# Designing a minibinder for Ala-tRNA(Pro) deacylase

The target is Ala-tRNA(Pro) deacylase from Streptococcus henryi.

Target sequence: MTYLENRFGITEAAVYQLLTENGINYKVIEHHPITRVSEVNFTFEGQALKNLLLTNRKETCFYLLVTSADKEVDLKVVAGQLDSGRLHFASADLVMETLGLPVGTVSPFALLFPPEKAVKLVLDVAINQQNTLGFHPARNDKTLLLTYPDFIKLFIEQISLVKTR

Starting binder: MSLRVEINKKGGNEYALKISYEDPDTKIELTLLAKNIEELLEEFEEVAPAIEEIFKALLERRRRR

In silico complex, binder last:
Amino acid sequence: MTYLENRFGITEAAVYQLLTENGINYKVIEHHPITRVSEVNFTFEGQALKNLLLTNRKETCFYLLVTSADKEVDLKVVAGQLDSGRLHFASADLVMETLGLPVGTVSPFALLFPPEKAVKLVLDVAINQQNTLGFHPARNDKTLLLTYPDFIKLFIEQISLVKTR
Amino acid sequence: MSLRVEINKKGGNEYALKISYEDPDTKIELTLLAKNIEELLEEFEEVAPAIEEIFKALLERRRRR
């Protein structure tokens, strides 16, 4: 029951079931818990990504930005492209309230178990389409790898593209 | 269903290329910013593969219907 899982965020099992139902091939790599980008295991062939929840001053609009883990994001540049007004990073409490996930486990899969508040997916155009993409499946000691085309297939209903600087 | 491609001057020396596609089930947006048209085309060329991949996925989704 996919909509019931939205109440406390997603589960690992729900993510795998969603991918299987959409015919998506994926790999899962187990590793030590990652709490910051510098801890990413370099042995998998993929891009390390980060998933940043952005919001406006009034906290009425939410954007989940997916970009390369080592890239600094210019929020003024992003805001200009989204025509959003001034943006800031959401606090850990707001991330939990909005997505039902701790900050270190945030991934775009949360948007497929839709939050009550609308969250728009924003994708950095500079992400390398030839590489696999790595995301946490609601836990930070595993990384789920899928292709760029399969990622786009999952999220085709709503994507905004930006340059992050 | 609508596909819009717009080039607008945004105050100062800044131009925006906006591509947006919308139908009942889909909303896709891209905005590029550059200081002149020549740079805007260069920016577009860099991102064209990502745009192509998105439209391939859109076409595939329609065929499954």
């Amino acid at each position: 029951m996919t909509y019931l899982e939205n109440r406390f965020g997603i589960t690992e099992a729900a993510v795998y079931q969603l991918l299987t139902e959409n015919g998506i091939n994926y790999k899962v790599i187990e590793h030590h818990p990652i709490t910051r980008v510098s801890e990413v295991n370099f042995t998998f062939e993929g891009q390390a990504l980060k998933n940043l929840l952005l919001t406006n001053r009034k906290e009425t609009c939410f954007y989940l930005l997916v970009t390369s883990a080592d890239k600094e994001v210019d929020l003024k540049v992003v805001a200009g492209q989204l025509d959003s007004g001034r943006l800031h990073f959401a606090s850990a409490d707001l991330v939990m309230e909005t997505l039902g996930l701790p900050v270190g486990t945030v991934s775009p899969f949360a948007l497929l178990f839709p939050p009550e508040k609308a969250v728009k997916l924003v994708l950095d155009v500079a992400i390398n389409q030839q590489n696999t993409l790595g995301f946490h499946p609601a836990r930070n000691d595993k990384t789920l790898l899928l292709t760029y085309p399969d990622f786009i297939k999952l999220f085709i209903e709503q994507i905004s593209l930006v340059k992050t600087r | 269903m609508s596909l819009r491609v717009e080039i607008n001057k945004k105050g100062g020396n800044e131009y925006a290329l906006k591509i947006s596609y919308e139908d009942p089930d889909t909303k896709i947006e891209l905005t590029l910013l550059a200081k002149n048209i020549e740079e805007l085309l260069e920016e577009f060329e860099e991102v064209a593969p990502a745009i192509e991949e998105i439209f391939k996925a859109l076409l595939e989704r329609r065929r499954r219907r």

All structures and binding outcomes here are computational estimates, and none has been measured.

## The binder's third strand and first helix

Q: The starting binder has no reliable placement on the target, so no contacts can be assigned. What do the mutations L30Q in its third strand and E46D in its first helix do?

A: Predicted binding is reduced, and the start remains the running best. This design also lacks a dependable pose, so contacts offer no explanation.

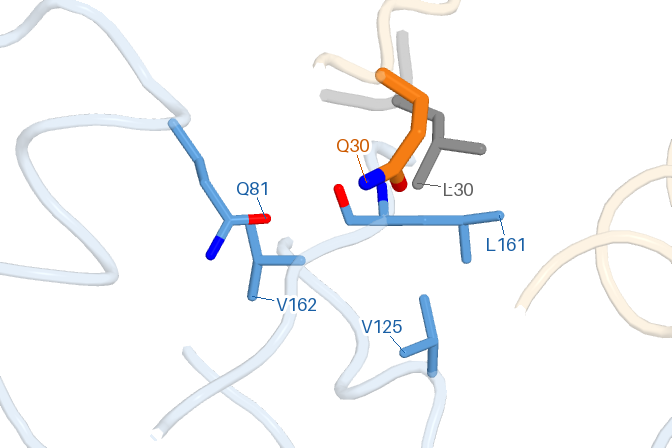
L30Q near target Q81, V125, L161 and V162, with the old side chain gray, the new one orange and target residues blue. Only one of the repeated predictions is pictured each time, with dashes for its possible hydrogen bonds; the text follows the consensus of the predictions, so the two can differ.

Q: Binder T31, in the same strand, likewise has no assignable partners. How does T31F fare?

A: It is predicted to strengthen binding greatly and becomes the running best. A well-defined complex appears, with F31 against target Q81 and V162 and its backbone hydrogen-bonded to that of target L161. The large ring probably anchors the strand alongside the target's own.

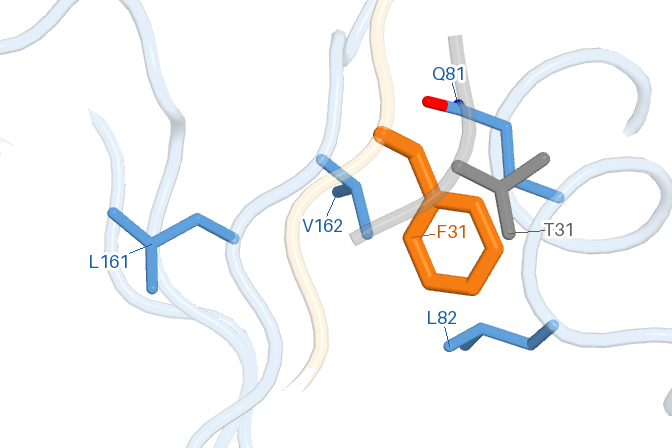
T31F with target Q81, L82, L161 and V162.

Q: Binder L33 lies against target Q81 and makes a backbone hydrogen bond to K163, while helix residue A50 meets target Q129 and Y148. What about L33I with A50I?

A: The pair is computed to be favorable, and both are carried forward. The partners stay the same. Isoleucine may fill the space beside target Y148 better than alanine, but either mutation could be responsible.

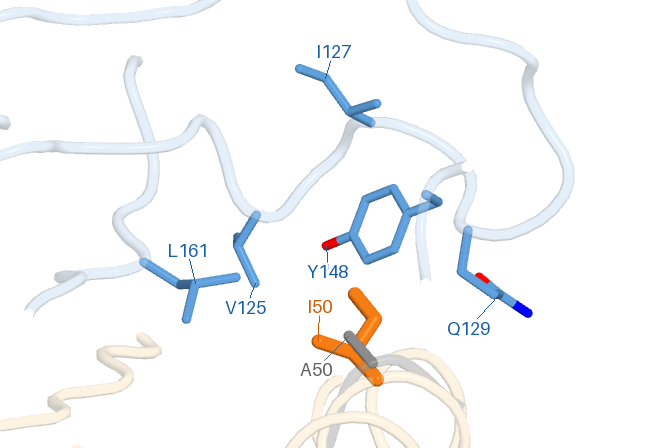
A50I with target V125, I127, Q129, Y148 and L161.

Q: Binder E29 pairs its backbone with target I159 and L161, and both touches and hydrogen-bonds to S160. Binder I54 grazes target I152, I156 and L161. What follows from E29Q with I54K?

A: Predicted binding falls sharply, and no reliable pose remains. Lysine would put a charge among hydrophobic side chains, a plausible cause, though Q29 may contribute.

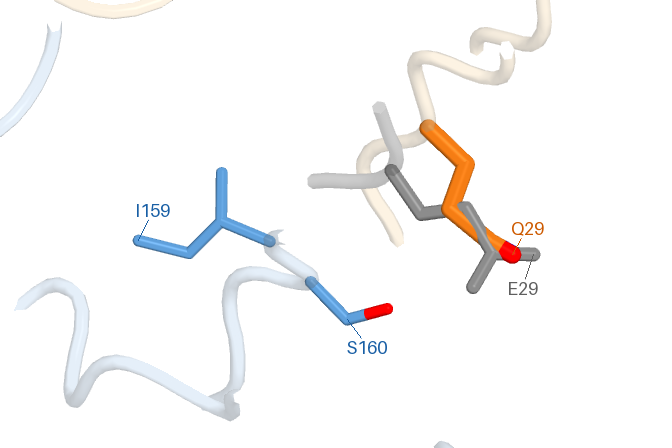
E29Q with target I159 and S160.

Q: Binder K27 pairs its backbone with target E157 and I159, near the like charge of target K120. Binder L32 brushes target V125 and K163. How do K27R and L32I fare?

A: The design scores far below the running best. R27 keeps the pairing and the nearby like charge, I32 has no lasting contact, and binder T26 leaves target E157. These modest changes do not readily explain so large a drop.

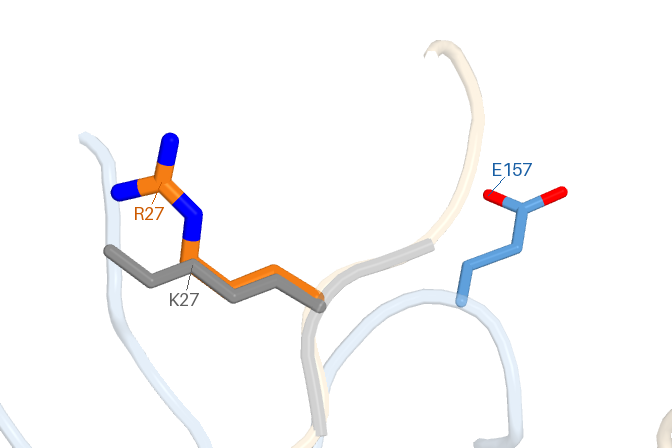
K27R with target E157.

Q: Next to binder K27, I28 rests on target I156 and I159. What if K27E reverses the charge near target K120 while I28K is also made?

A: The pair is computed to be strongly unfavorable, with no dependable placement. Any benefit from the reversal may be outweighed by putting lysine against two isoleucines.

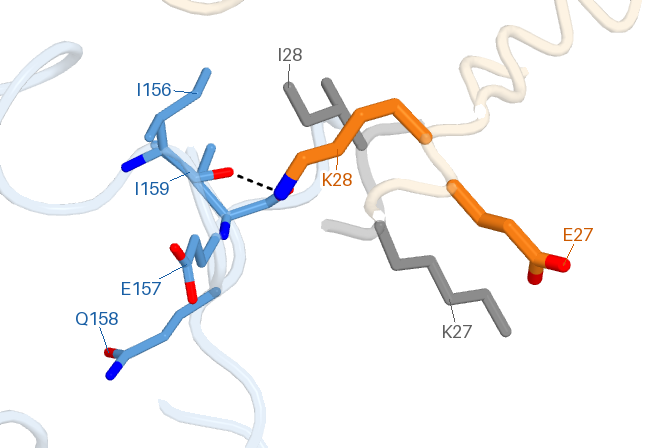
I28K and K27E with target I156, E157, Q158 and I159.

Q: Binder E43 forms a salt bridge with target K163, and binder I54 sits lightly on the patch around target I156. What do E43D and I54L do?

A: They are predicted to weaken binding greatly, and the pose becomes uncertain. The shorter aspartate may not reach the lysine, or leucine's different branching may disturb packing.

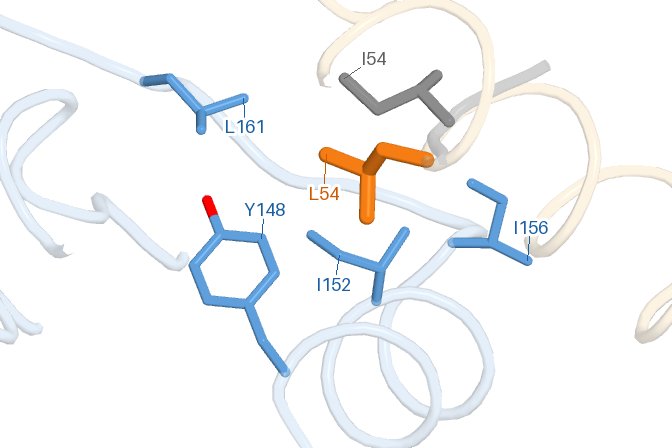
I54L, overlaid on the earlier design's pose, with target Y148, I152, I156 and L161.

Q: Binder L30 nestles against target V125 and L161. How does its isomer compare, in L30I?

A: Predicted binding is reduced. I30 keeps target L161 but loses V125, and binder T26 slips from target E157. Shape seems to matter here as well as hydrophobicity.

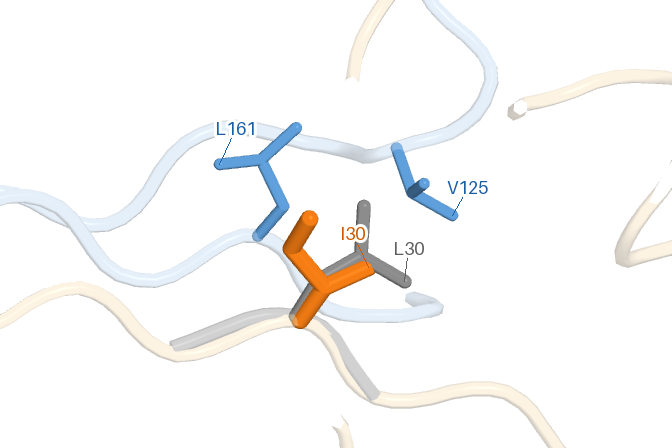
L30I with target V125 and L161.

Q: Binder E29 hydrogen-bonds to target S160, and helix residue A57 touches target K153 and I156. What happens with E29R and A57E?

A: This design scores well below the running best. R29 keeps the backbone pairing but loses the bond to target S160 and brings positive charge near target K120. E57 retains alanine's partners, yet the helix contacts shift: binder I50 gains target L161 and a backbone hydrogen bond to Q129, while binder P49 loses Q129 and E60 loses its salt bridge to target K153. Either new charge could be costly.

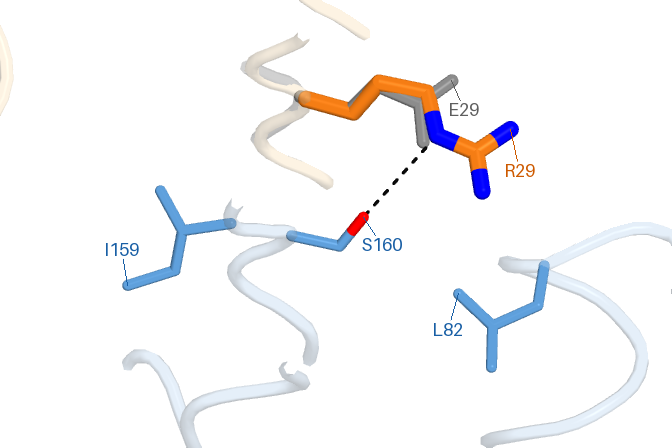
E29R with target L82, I159 and S160.

Q: Binder E60 lies against target K153 and forms that salt bridge. What does E60Y do?

A: Predicted binding is essentially unchanged, and the running best stands. Y60 still leans on the lysine, binder A57 gains target I152, and binder T26 loses target E157. The salt bridge appears replaceable, perhaps because new packing compensates.

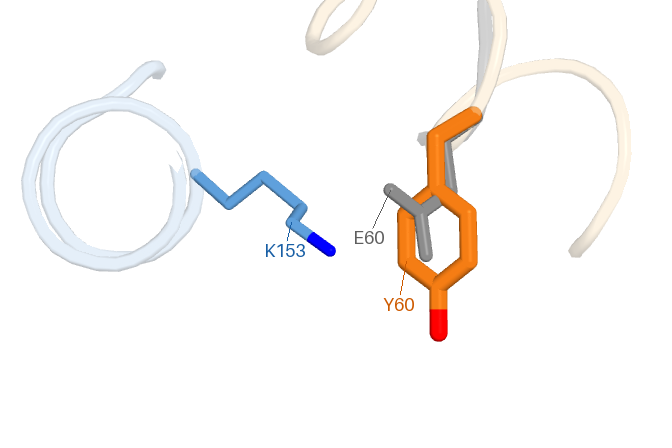
E60Y with target K153.

## Along the paired strands

Q: Binder F31 covers target Q81 and V162. What comes of adding a hydroxyl with F31Y?

A: The mutation is computed to be unfavorable. Y31 keeps the earlier contacts and even adds a hydrogen bond to the backbone of target Q81. That bond may not repay the cost of stripping water from the hydroxyl.

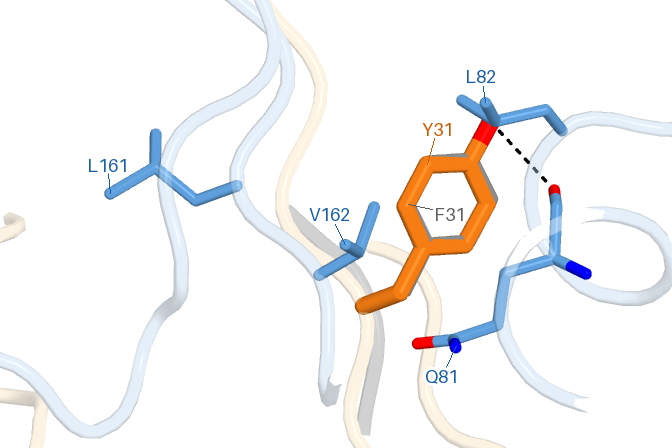
F31Y with target Q81, L82, L161 and V162.

Q: Binder T26 rests on target E157, and helix residue V47 on target V125. How do T26N and V47L fare?

A: Predicted binding drops steeply. N26 only skims target I156 and E157, while L47 still meets V125. Binder L30 loses V125, P49 loses target Q129, and I50 gains target L161 and a backbone hydrogen bond to Q129. The larger leucine may crowd its neighbors, though N26 could share the blame.

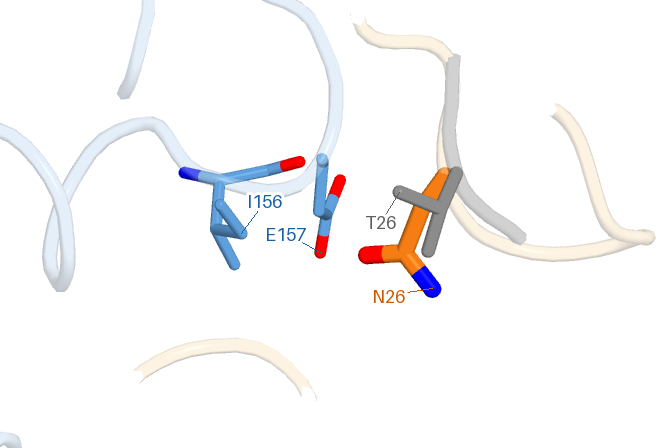
T26N with target I156 and E157.

Q: Binder E29 engages target S160, and L30 contacts target V125 and L161. What about E29M with L30Y?

A: The pair is predicted to weaken binding severely, leaving no trustworthy pose. Methionine cannot replace glutamate's hydrogen bonding, and tyrosine may be too bulky for leucine's place.

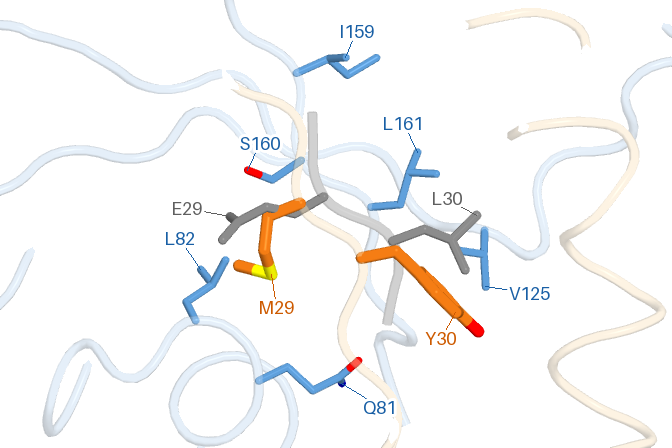
E29M and L30Y with target Q81, L82, V125, I159, S160 and L161.

Q: Binder L30 faces target V125 and L161, while F31 faces target Q81 and V162. What if they trade side chains through L30F and F31L?

A: The swap scores far below the running best and cannot be placed reliably. Neighboring strand residues point in opposite directions, so a ring that suits one side may well misfit the other.

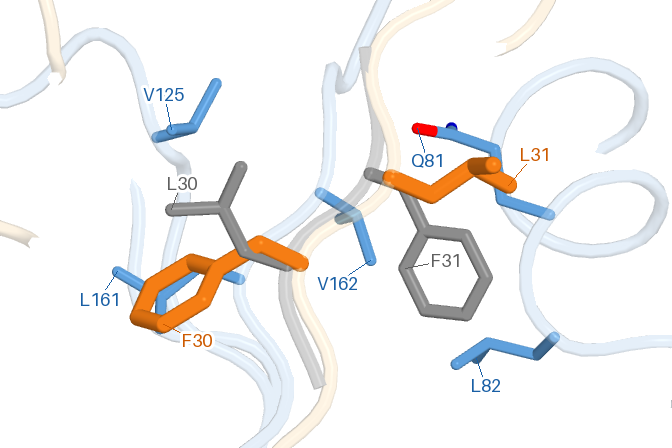
F31L and L30F, overlaid on the earlier design's pose, with target Q81, L82, V125, L161 and V162.

Q: Binder E29 offers both backbone pairing and a hydrogen bond to target S160. What does E29M do alone?

A: Predicted binding is reduced. M29 keeps the pairing and still touches target S160, but that hydrogen bond disappears, a likely cost. Binder P49 also loses target Q129. Since the pose survives, L30Y probably contributed to the larger drop when the two were combined.

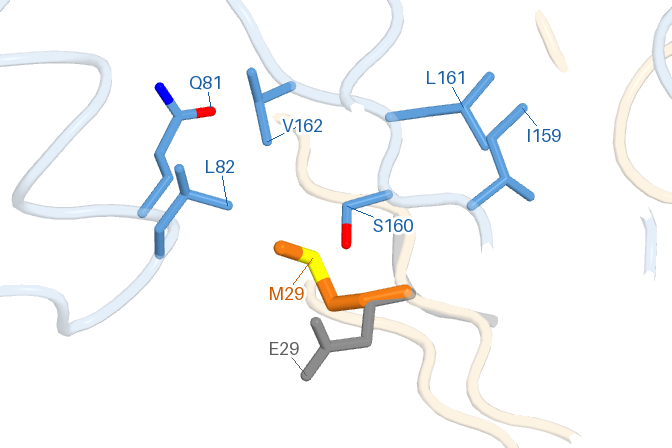
E29M with target Q81, L82, I159, S160, L161 and V162.

Q: Binder I28 contacts target I156 and I159, next to E29 on target S160. How does I28L with E29Q compare?

A: It is computed to be highly unfavorable, and no clear pose emerges. Both designs containing Q29 lose their placement, hinting that glutamate's charge matters, but neither isolates that mutation.

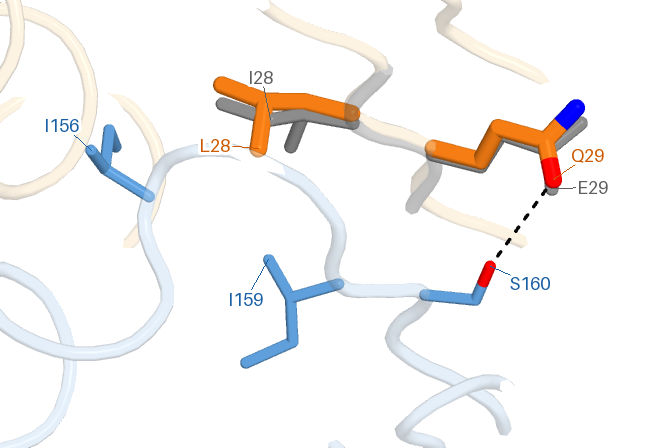
E29Q and I28L with target I156, I159 and S160.

## The helix face and the strands around target Q81

Q: Binder A16, in the second strand, has no lasting target contact, and helix residue E53 touches target P149. What do A16Q and E53I do?

A: Predicted binding is improved, and this becomes the running best. Q16 just reaches target Q81, while I53 spreads across target Q129, Y148, P149 and I152. A hydrophobic side chain plausibly suits this largely nonpolar patch better than a charge, although Q16 may also help.

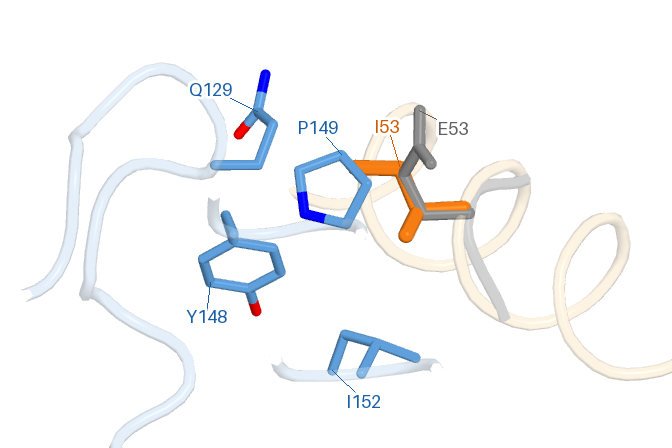
E53I with target Q129, Y148, P149 and I152.

Q: Binder F31 sits on target Q81 and V162, while K56 has no regular partner. What happens with F31T and K56E?

A: The design scores below the running best. T31 keeps target Q81 and the backbone pairing but loses V162, and E56 finds no steady partner. Binder E29 lets go of target S160, while binder K18 gains a salt bridge to target D83 and a hydrogen bond to the backbone of Q81. The missing ring is the likelier cause. Unlike the start, this threonine design holds a pose, perhaps supported by the mutations gained since.

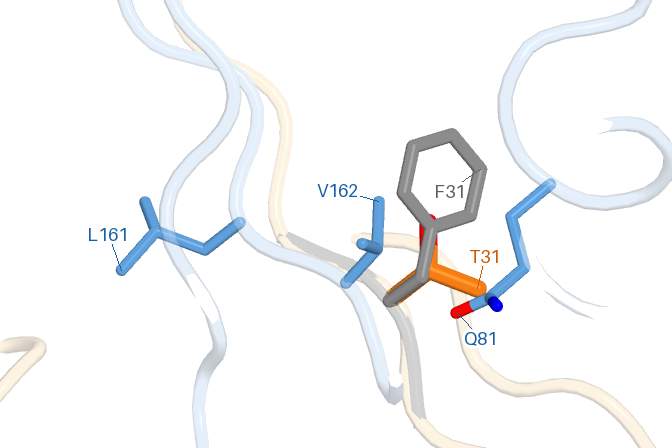
F31T with target Q81, L161 and V162.

## What this target wants

The best design overall carries A16Q, T31F, L33I, A50I and E53I. It has a confidently modelled interface, and its predicted binding is far above that of the start.

Final binder: MSLRVEINKKGGNEYQLKISYEDPDTKIELFLIAKNIEELLEEFEEVAPIIEIIFKALLERRRRR

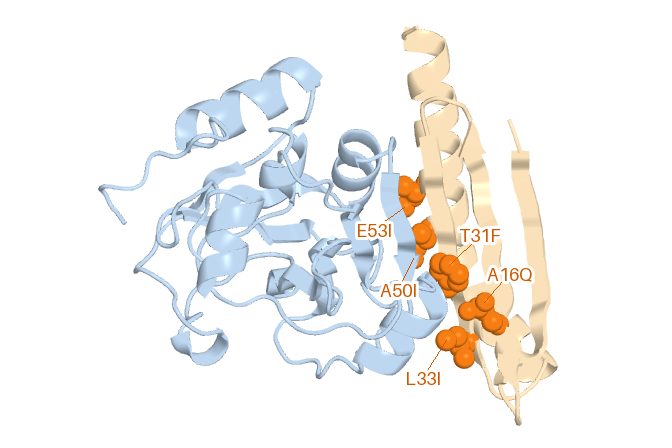
The final complex, with the target pale blue, the binder pale orange and side chains that differ from the start as orange spheres.

The predictions favor a binder strand whose backbone at positions 27, 29 and 31 pairs with target E157, I159 and L161. Single mutations support phenylalanine at 31 against target Q81 and V162, leucine at 30 against V125 and L161, and glutamate at 29 beside S160. Paired mutations suggest, less firmly, keeping isoleucine at 28.

On the helix, the predictions favor isoleucines at 50 and 53 near target Y148, though each arrived with another mutation. Binder I54 and E43, the partner of target K163, seem worth retaining, whereas position 60 accepts glutamate or tyrosine.

The models argue against a hydroxyl on the ring at 31 and, more tentatively, against lysine at 28 or 54, arginine at 29 and aromatic bulk at 30. Even a swap between leucine and isoleucine can reduce predicted binding, so hydrophobic side chains need the fitting shape.